Fitting an antibody to a Bacillales transcriptional regulator

How do you grip a surface where lysine and arginine sit among small polar groups, an aromatic ring and a few oily side chains? Covering the oily parts is generally favorable, but every polar group that loses its water needs a new partner. That is the problem this transcriptional regulator from Bacillales poses for an antibody Fv. The structures here are computed rather than measured, so read every binding outcome as a prediction.

The target: MIGKNICKIRKKKGLTITELANRAGIAKSYVSNIERDVNKNPSINVIEKIASVLEVDLKTLIDPESANETKLPQLDAEWIDLVNELKESGIKKEEIKEFKTLLEFIKWQNKQ

The starting antibody: VH: QITLKESGPTLVKPTQTLTLTCTFSGFPLNSDYISVSWIRQPPGKALEWLASIDGDDDKDYNPSLKSRLTVTKDTSKNQVVLTMTNMDPVDTATYYCARSDGTITGYWGQGTLVTVSS VL: DIQMTQSPSSLSTSVGDRVTITCRASQDIDIVLAWYQQKPGKAPKLLIYDASKLQSGVASRFSGSGSGTDFTFTISSLQPEDVATYFCQQSFTQPYTFGQGTKLEIK

Co-folded model of the target and the binder:
């Protein structure tokens, strides 16, 4: 249901179809087709352009239930403590991207 | 039953302004998903998109012709109006209005031939 | 502007033959391409949208495929009523642009 996800997030951010389309470099007619599930399988390139404009990860558009649960799982005390420790350590916003790589490594390590 | 029909003059002199009216029925023009477009076809040549207007009154124009084009709508009359200034013999074409639902332009008017000649 | 180049410009073939027409976009347009049929003195009729999706009420002998820049339109078994000019059109970005057309005739 990628189209419904796009529409929901777009409206939550207060964007018109025209604004989304212009920023993504695609016609609003195409965004309309995607949002209404006329095109249920838009290309990855188009989805990435839309995700970039909406400031969300590709995963959020493809699977909002997973994204919602990932971002709003019941955070236990360990996760809350970790987030607070990161903030207390003085981590800057630009450094957050670097922790993405570490997190992916930890995820891979745990699968072993 | 969705229909569209173009009306207006069939003969225009060079430098005059062309005004065409698209009268449609069977759908409301009240959504930004639905648009009415003007598209022309010179005899024996490719179609050329001119302008579009949607239900939110958002208007788009072919950049090559933008200075000459104005599209407006009157939703109470189910009409879309195209104005094209400074007509020239090269503008001789069949002019269509069409309804698009997203990328799907499934309903076209019959077209009206406009000849630009002295 | 995205240029749409069709090939061939004309085609003459026999009833029952398979017909293939190609359309190339000057830039990646994903799948946002439509195919139209136009008979003399008539408005275009939409056959295929989004490269491969058949418009309601259109015969199943018509099909389309492709993505990116290269697209193909096929008539699996040509019928006499299919004599027309066929156009591709991109709706990926404005201005919307059309191919020059392919005139299809029967021998």
């Amino acid at each position: 249901m990628i189209g419904k996800n796009i529409c929901k997030i777009r409206k939550k951010k207060g964007l018109t179809i025209t604004e989304l389309a212009n920023r993504a470099g695609i016609a609003k007619s195409y965004v309309s087709n995607i949002e209404r599930d006329v095109n249920k399988n838009p290309s990855i390139n188009v989805i990435e352009k839309i995700a970039s404009v909406l400031e969300v990860d590709l995963k959020t558009l493809i699977d909002p239930e997973s994204a919602n649960e990932t971002k709003l799982p019941q955070l236990d005390a360990e996760w809350i403590d970790l987030v607070n420790e990161l903030k207390e350590s003085g981590i800057k916003k630009e450094e957050i991207k670097e922790f993405k790589t570490l997190l992916e490594f930890i995820k891979w390590q745990n699968k072993q | 039953q969705i229909t569209l029909k173009e009306s207006g003059p069939t003969l225009v002199k060079p430098t005059q302004t062309l005004t065409l009216t698209c009268t449609f029925s069977g759908f409301p023009l009240n959504s930004d998903y639905i648009s009415v477009s003007w598209i022309r076809q010179p005899p024996g040549k490719a179609l050329e998109w001119l302008a579009s207007i949607d239900g939110d009154d958002d208007k788009d124009y072919n950049p090559s012709l933008k200075s000459r084009l104005t599209v407006t709508k009157d939703t109470s009359k189910n009409q879309v109006v195209l104005t094209m200034t400074n007509m020239d013999p090269v503008d001789t074409a069949t002019y269509y209005c069409a309804r698009s639902d997203g990328t799907i332009t499934g309903y076209w008017g019959q077209g009206t031939l406009v000849t630009v000649s002295s | 502007d995205i240029q749409m180049t069709q090939s061939p410009s004309s085609l003459s073939t026999s009833v029952g033959d398979r017909v293939t027409i190609t359309c190339r976009a000057s830039q990646d347009i994903d799948i946002v391409l439509a195919w139209y049929q136009q008979k003399p003195g008539k408005a275009p009729k939409l056959l295929i949208y989004d490269a491969s999706k058949l418009q309601s009420g259109v015969a199943s002998r018509f099909s389309g495929s492709g993505s990116g820049t290269d697209f193909t339109f096929t008539i699996s078994s040509l019928q006499p009523e299919d004599v027309a000019t066929y156009f591709c059109q991109q709706s990926f970005t404005q201005p919307y642009t059309f191919g020059q057309g392919t005139k299809l005739e029967i021998k």

Antibody residues carry HC or LC, for heavy or light chain, and are numbered sequentially along each chain. Residues without a prefix belong to the target. Each design mutates the parent, meaning the best design so far.

We begin with HC D58N + LC Y96N. The aspartate rests against T18 and hydrogen bonds to it, while the tyrosine lies against A27. This variant should bind about as well as the parent in the prediction, and the parent stays. HC N58 keeps the hydrogen bond, LC N96 has no lasting contact, and HC D32 loses its packing with I17. A neutral amide apparently serves T18 adequately.

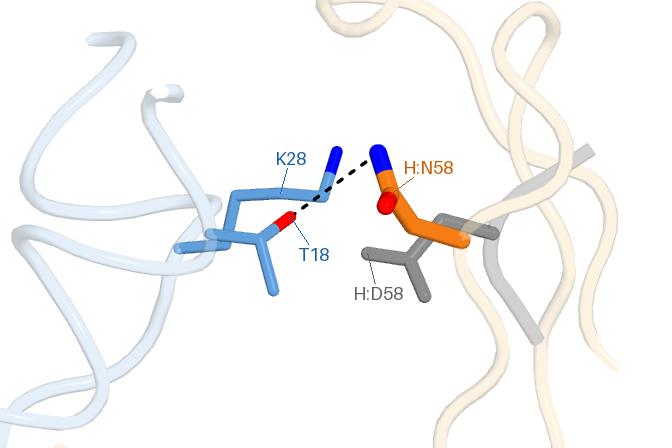
HC D58N beside T18 and K28, with the old side chain gray, the new one orange and target residues blue. Throughout, dashed lines are the polar contacts of just the one model drawn; some don't hold up in repeat predictions, and the text doesn't count them.

In HC D101W + LC D28H, the first aspartate forms a salt bridge with R36 and the second has no regular partner. Predicted affinity is compromised. The complex cannot be modeled reliably, though trading a charge pair for a bulky ring is a plausible cost.

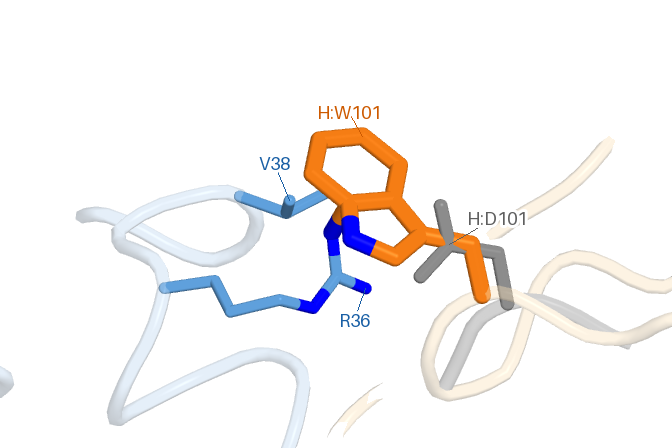
HC D101W with target R36 and V38.

HC D101I + LC D50L replaces the same partner of R36, along with an aspartate that hydrogen bonds to N33. The pair is predicted to be affinity-lowering. The new contacts are uncertain, but neither hydrocarbon side chain can supply those polar interactions.

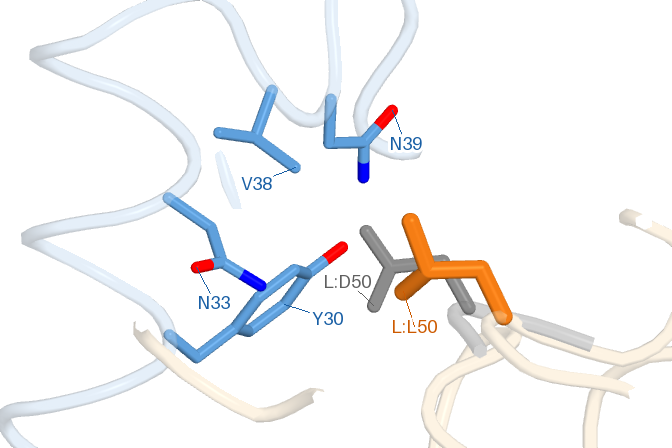
LC D50L with target Y30, N33, V38 and N39.

Next comes HC I104H + LC V32L + LC S91T. The isoleucine grazes V38, the valine sits against Y30, and the serine brushes A27, S29 and Y30. In the modeling, this behaves as a compromised binder. No dependable arrangement emerges, so crowding near Y30 by the two enlarged LC side chains is only a guess.

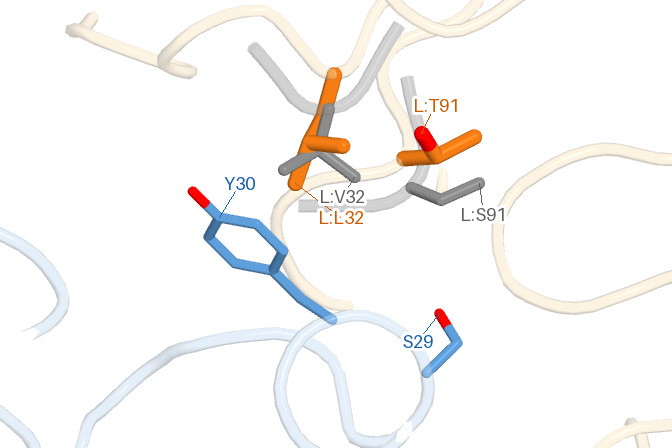
LC S91T and LC V32L near target S29 and Y30.

HC S31K + LC T93A changes a serine with no persistent contact and a threonine that skims G25 and A27. Together they are predicted to make the antibody bind better, and this becomes the parent. HC K31 finds no partner, LC A93 lightly touches G25, I26 and A27, and neighboring HC residues lose packing against I17 and S32. These contacts do not explain the gain.

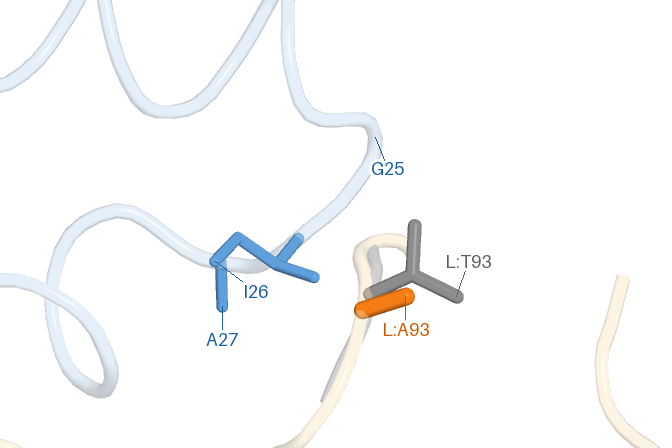
LC T93A beside target G25, I26 and A27.

In HC D32G + LC Q94N, the aspartate now only grazes I17, and the glutamine has no steady partner. This variant is expected to bind more tightly than the parent, and both mutations carry forward. HC G32 just reaches K28, while LC N94 stays unengaged. Glycine may let the loop settle differently, but neither mutation is tested alone.

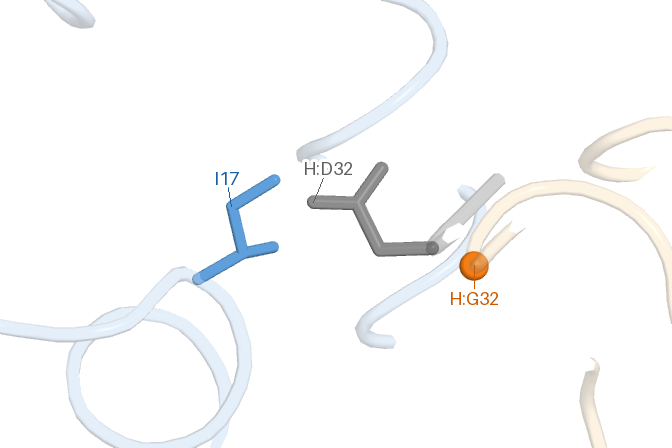
HC D32G near target I17.

HC Y33N + HC D56R + LC K53R alters a tyrosine lying against R36, an aspartate paired with K28 and a lysine brushing V38. Computed affinity falls. HC N33 still meets R36, but neither new arginine holds a contact. The HC D101 salt bridge and the packing of HC T103 against Y30 also disappear. Putting positive charge beside K28 probably contributes.

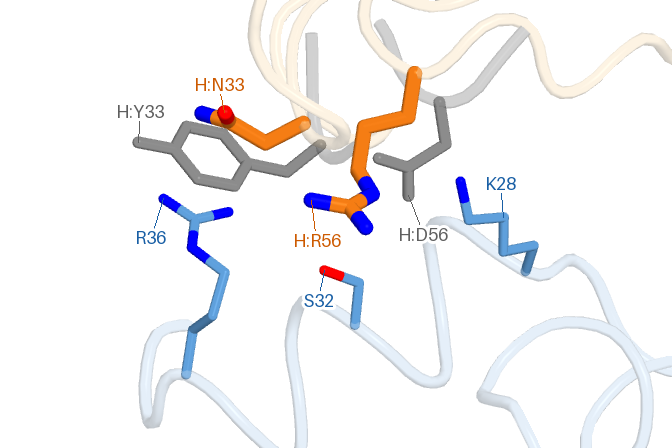
HC Y33N and HC D56R with target K28, S32 and R36.

Now consider HC D58W + LC I31Y + LC F92P. In this parent the aspartate engages T18 and pairs with K28, and the isoleucine skims N39. The phenylalanine nestles against I26, Y30 and V46, and its backbone hydrogen bonds to that of A27. The combination is predicted to be strongly affinity-lowering. Its geometry is unresolved, but proline lacks both an aromatic ring and a backbone NH, and tryptophan cannot form a salt bridge.

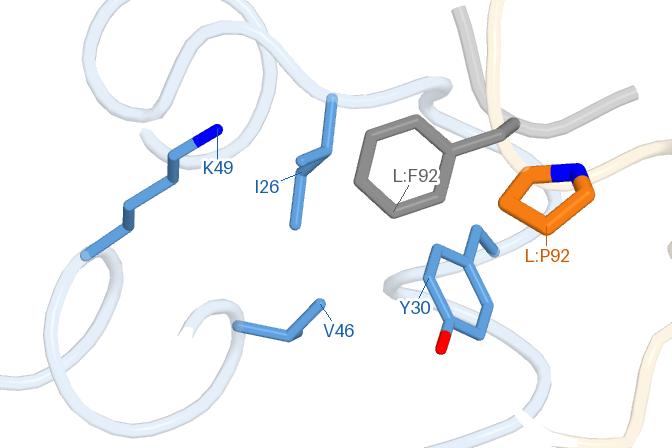
LC F92P with target I26, Y30, V46 and K49.

HC T103L + LC D30Y + LC F92V replaces that phenylalanine again. The threonine fits against S29 and Y30 and hydrogen bonds to N33, while the aspartate hydrogen bonds to Y30 and N39. The variant models as a severely compromised binder. There is no trustworthy structure, but all three original residues touch the target's Y30, so disrupting its surroundings is a likely cause.

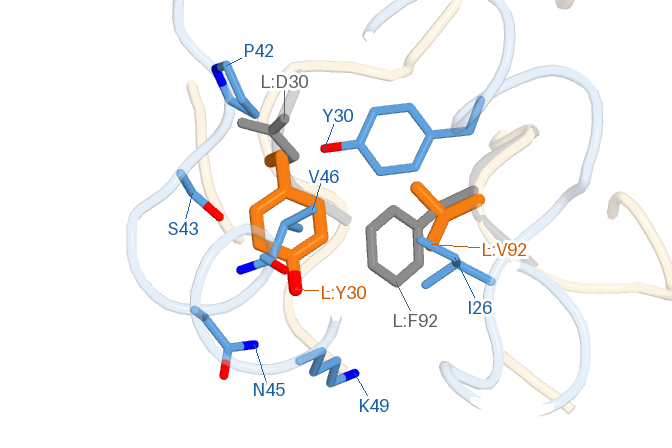
LC D30Y and LC F92V, overlaid on the parent's pose, with target I26, Y30, P42, S43, N45, V46 and K49.

HC T103R + LC I31L swaps the threonine at S29, Y30 and N33 and the isoleucine near N39. The prediction is that they make the antibody bind far worse. HC R103 only grazes S29, N33 and N39, and LC L31 has no stable contact. HC D101 loses its salt bridge, and LC D30 its packing with Y30. Arginine seems too long for the space threonine fills.

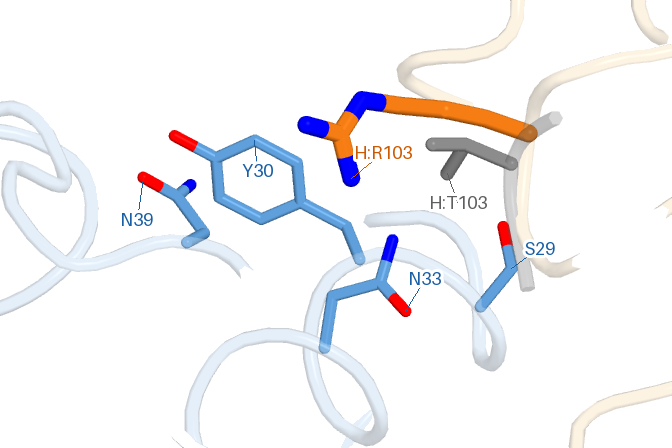
HC T103R among target S29, Y30, N33 and N39.

HC Y33E + HC D58W changes the tyrosine against R36 and the aspartate serving T18 and K28. This variant is expected to bind much less tightly than the parent. HC E33 gains a salt bridge to R36, but HC D101 loses its own. HC W58 merely leans on T18, and HC T103 loses its bond to N33. The new charge pair appears only to replace an old one, leaving the other losses unpaid.

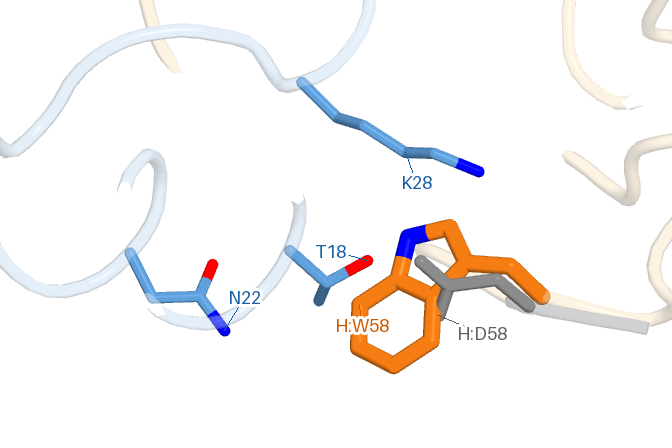
HC D58W with target T18, N22 and K28.

In HC D60F + HC D101E + LC N94L, only HC D101 starts with a consistent contact, its salt bridge to R36. Predicted affinity improves, making this the new parent. HC F60 lies against K28, HC E101 only brushes R36, and LC L94 remains unengaged. Elsewhere, hydrogen bonds form from LC D28 to N45 and from LC Y96 to S29. The ring may help by covering the lysine's hydrocarbon stem, though the three mutations cannot be separated.

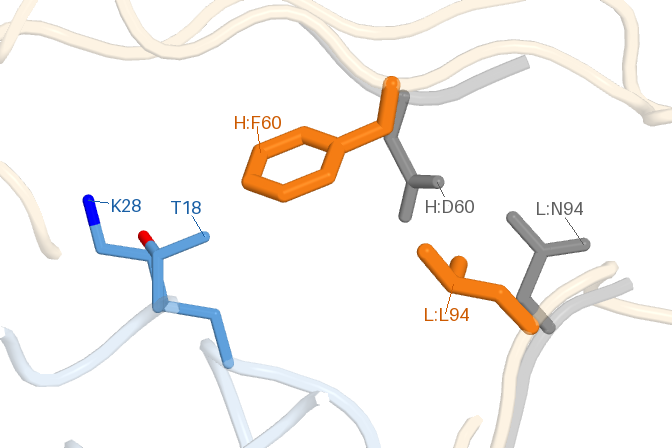
HC D60F and LC N94L with target T18 and K28.

HC G32W + HC D54Q + LC V32A replaces a glycine grazing K28, an aspartate salt-bridged to it and the valine against Y30. The set is computed to be sharply affinity-lowering. Yet HC W32 covers I17, S32 and R36, HC Q54 rests on K28 and hydrogen bonds to it, and LC A32 still meets Y30. HC E101 and HC T103 gain interactions too. The lost charge or smaller LC side chain may outweigh all this, but the contacts offer no clear explanation.

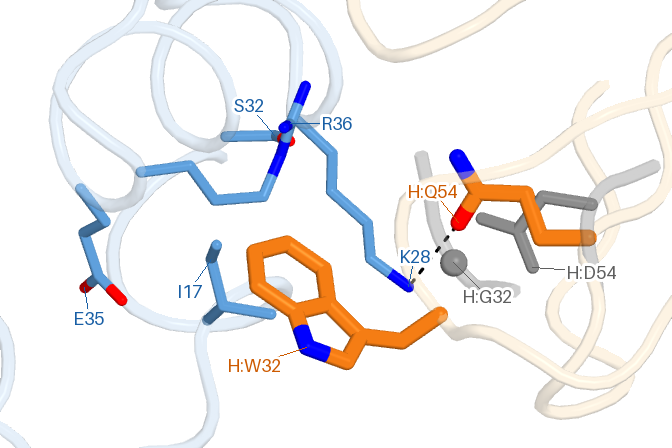
HC G32W and HC D54Q with target I17, K28, S32, E35 and R36.

HC T103N + HC T105S changes two threonines, the first touching S29, Y30 and N33, the second without a lasting partner. In the prediction, it behaves as a weaker binder. HC N103 keeps a hydrogen bond to N33 but loses the packing, and HC S105 stays unengaged. Threonine's compact, branched shape probably matters alongside its polarity.

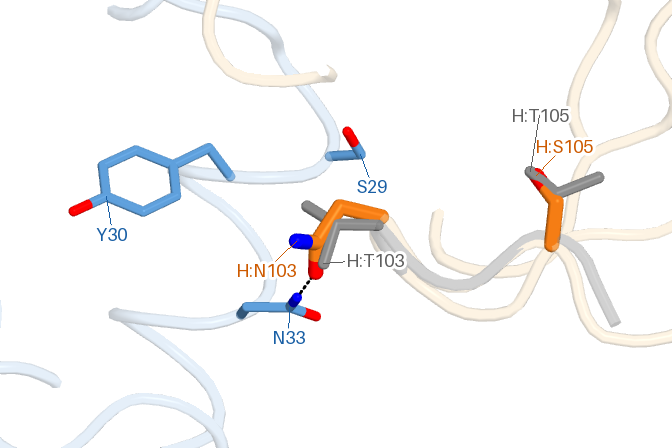
HC T103N and HC T105S with target S29, Y30 and N33.

In HC D58Q + HC E101Y, the aspartate hydrogen bonds to T18 and pairs with K28, while the glutamate skims R36. These mutations are predicted to make binding far worse. HC Q58 keeps the T18 bond without the salt bridge, and HC Y101 hydrogen bonds to R36. Removing two negative charges near positive residues is the likely cost. The tolerated HC D58N is consistent with this, since its parent had no such bridge at that position.

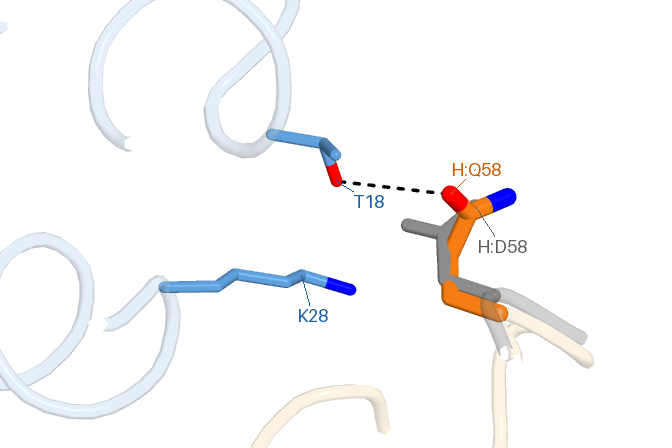
HC D58Q beside target T18 and K28.

The best design overall is therefore HC S31K + HC D32G + HC D60F + HC D101E + LC T93A + LC Q94L. It is predicted to bind far better than the start, with moderate confidence in the modeled interface.

Its sequences: VH: QITLKESGPTLVKPTQTLTLTCTFSGFPLNKGYISVSWIRQPPGKALEWLASIDGDDDKFYNPSLKSRLTVTKDTSKNQVVLTMTNMDPVDTATYYCARSEGTITGYWGQGTLVTVSS VL: DIQMTQSPSSLSTSVGDRVTITCRASQDIDIVLAWYQQKPGKAPKLLIYDASKLQSGVASRFSGSGSGTDFTFTISSLQPEDVATYFCQQSFALPYTFGQGTKLEIK

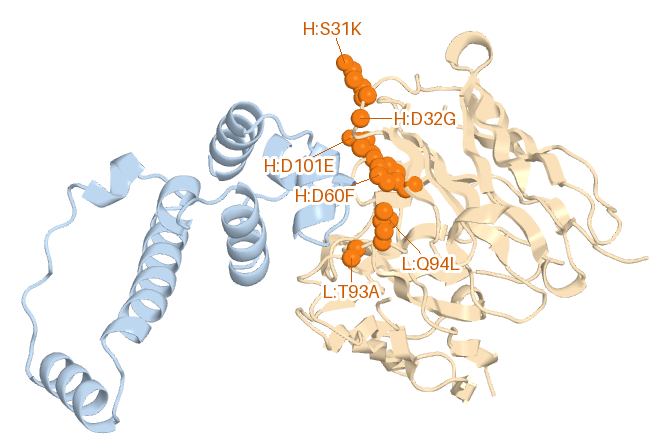
The final complex, with the target pale blue, the antibody pale orange and side chains that differ from the start as orange spheres.

So what does this target want? Around K28, the predictions favor aspartates at HC 54, 56 and 58, the last also bonding to T18, with a phenylalanine alongside at HC 60. Around Y30, they favor aromatic LC F92, compact hydrophobic LC V32, hydrogen-bonding LC D30, and small, branched HC T103, which also reaches N33. Near R36, they favor keeping HC Y33 and an acid at HC 101.

Because the mutations come in groups, each preference is an inference. Still, the predictions argue against stripping acids from around K28 and R36, enlarging HC T103 or giving up the ring of LC F92, and they warn that added contacts alone need not mean tighter binding.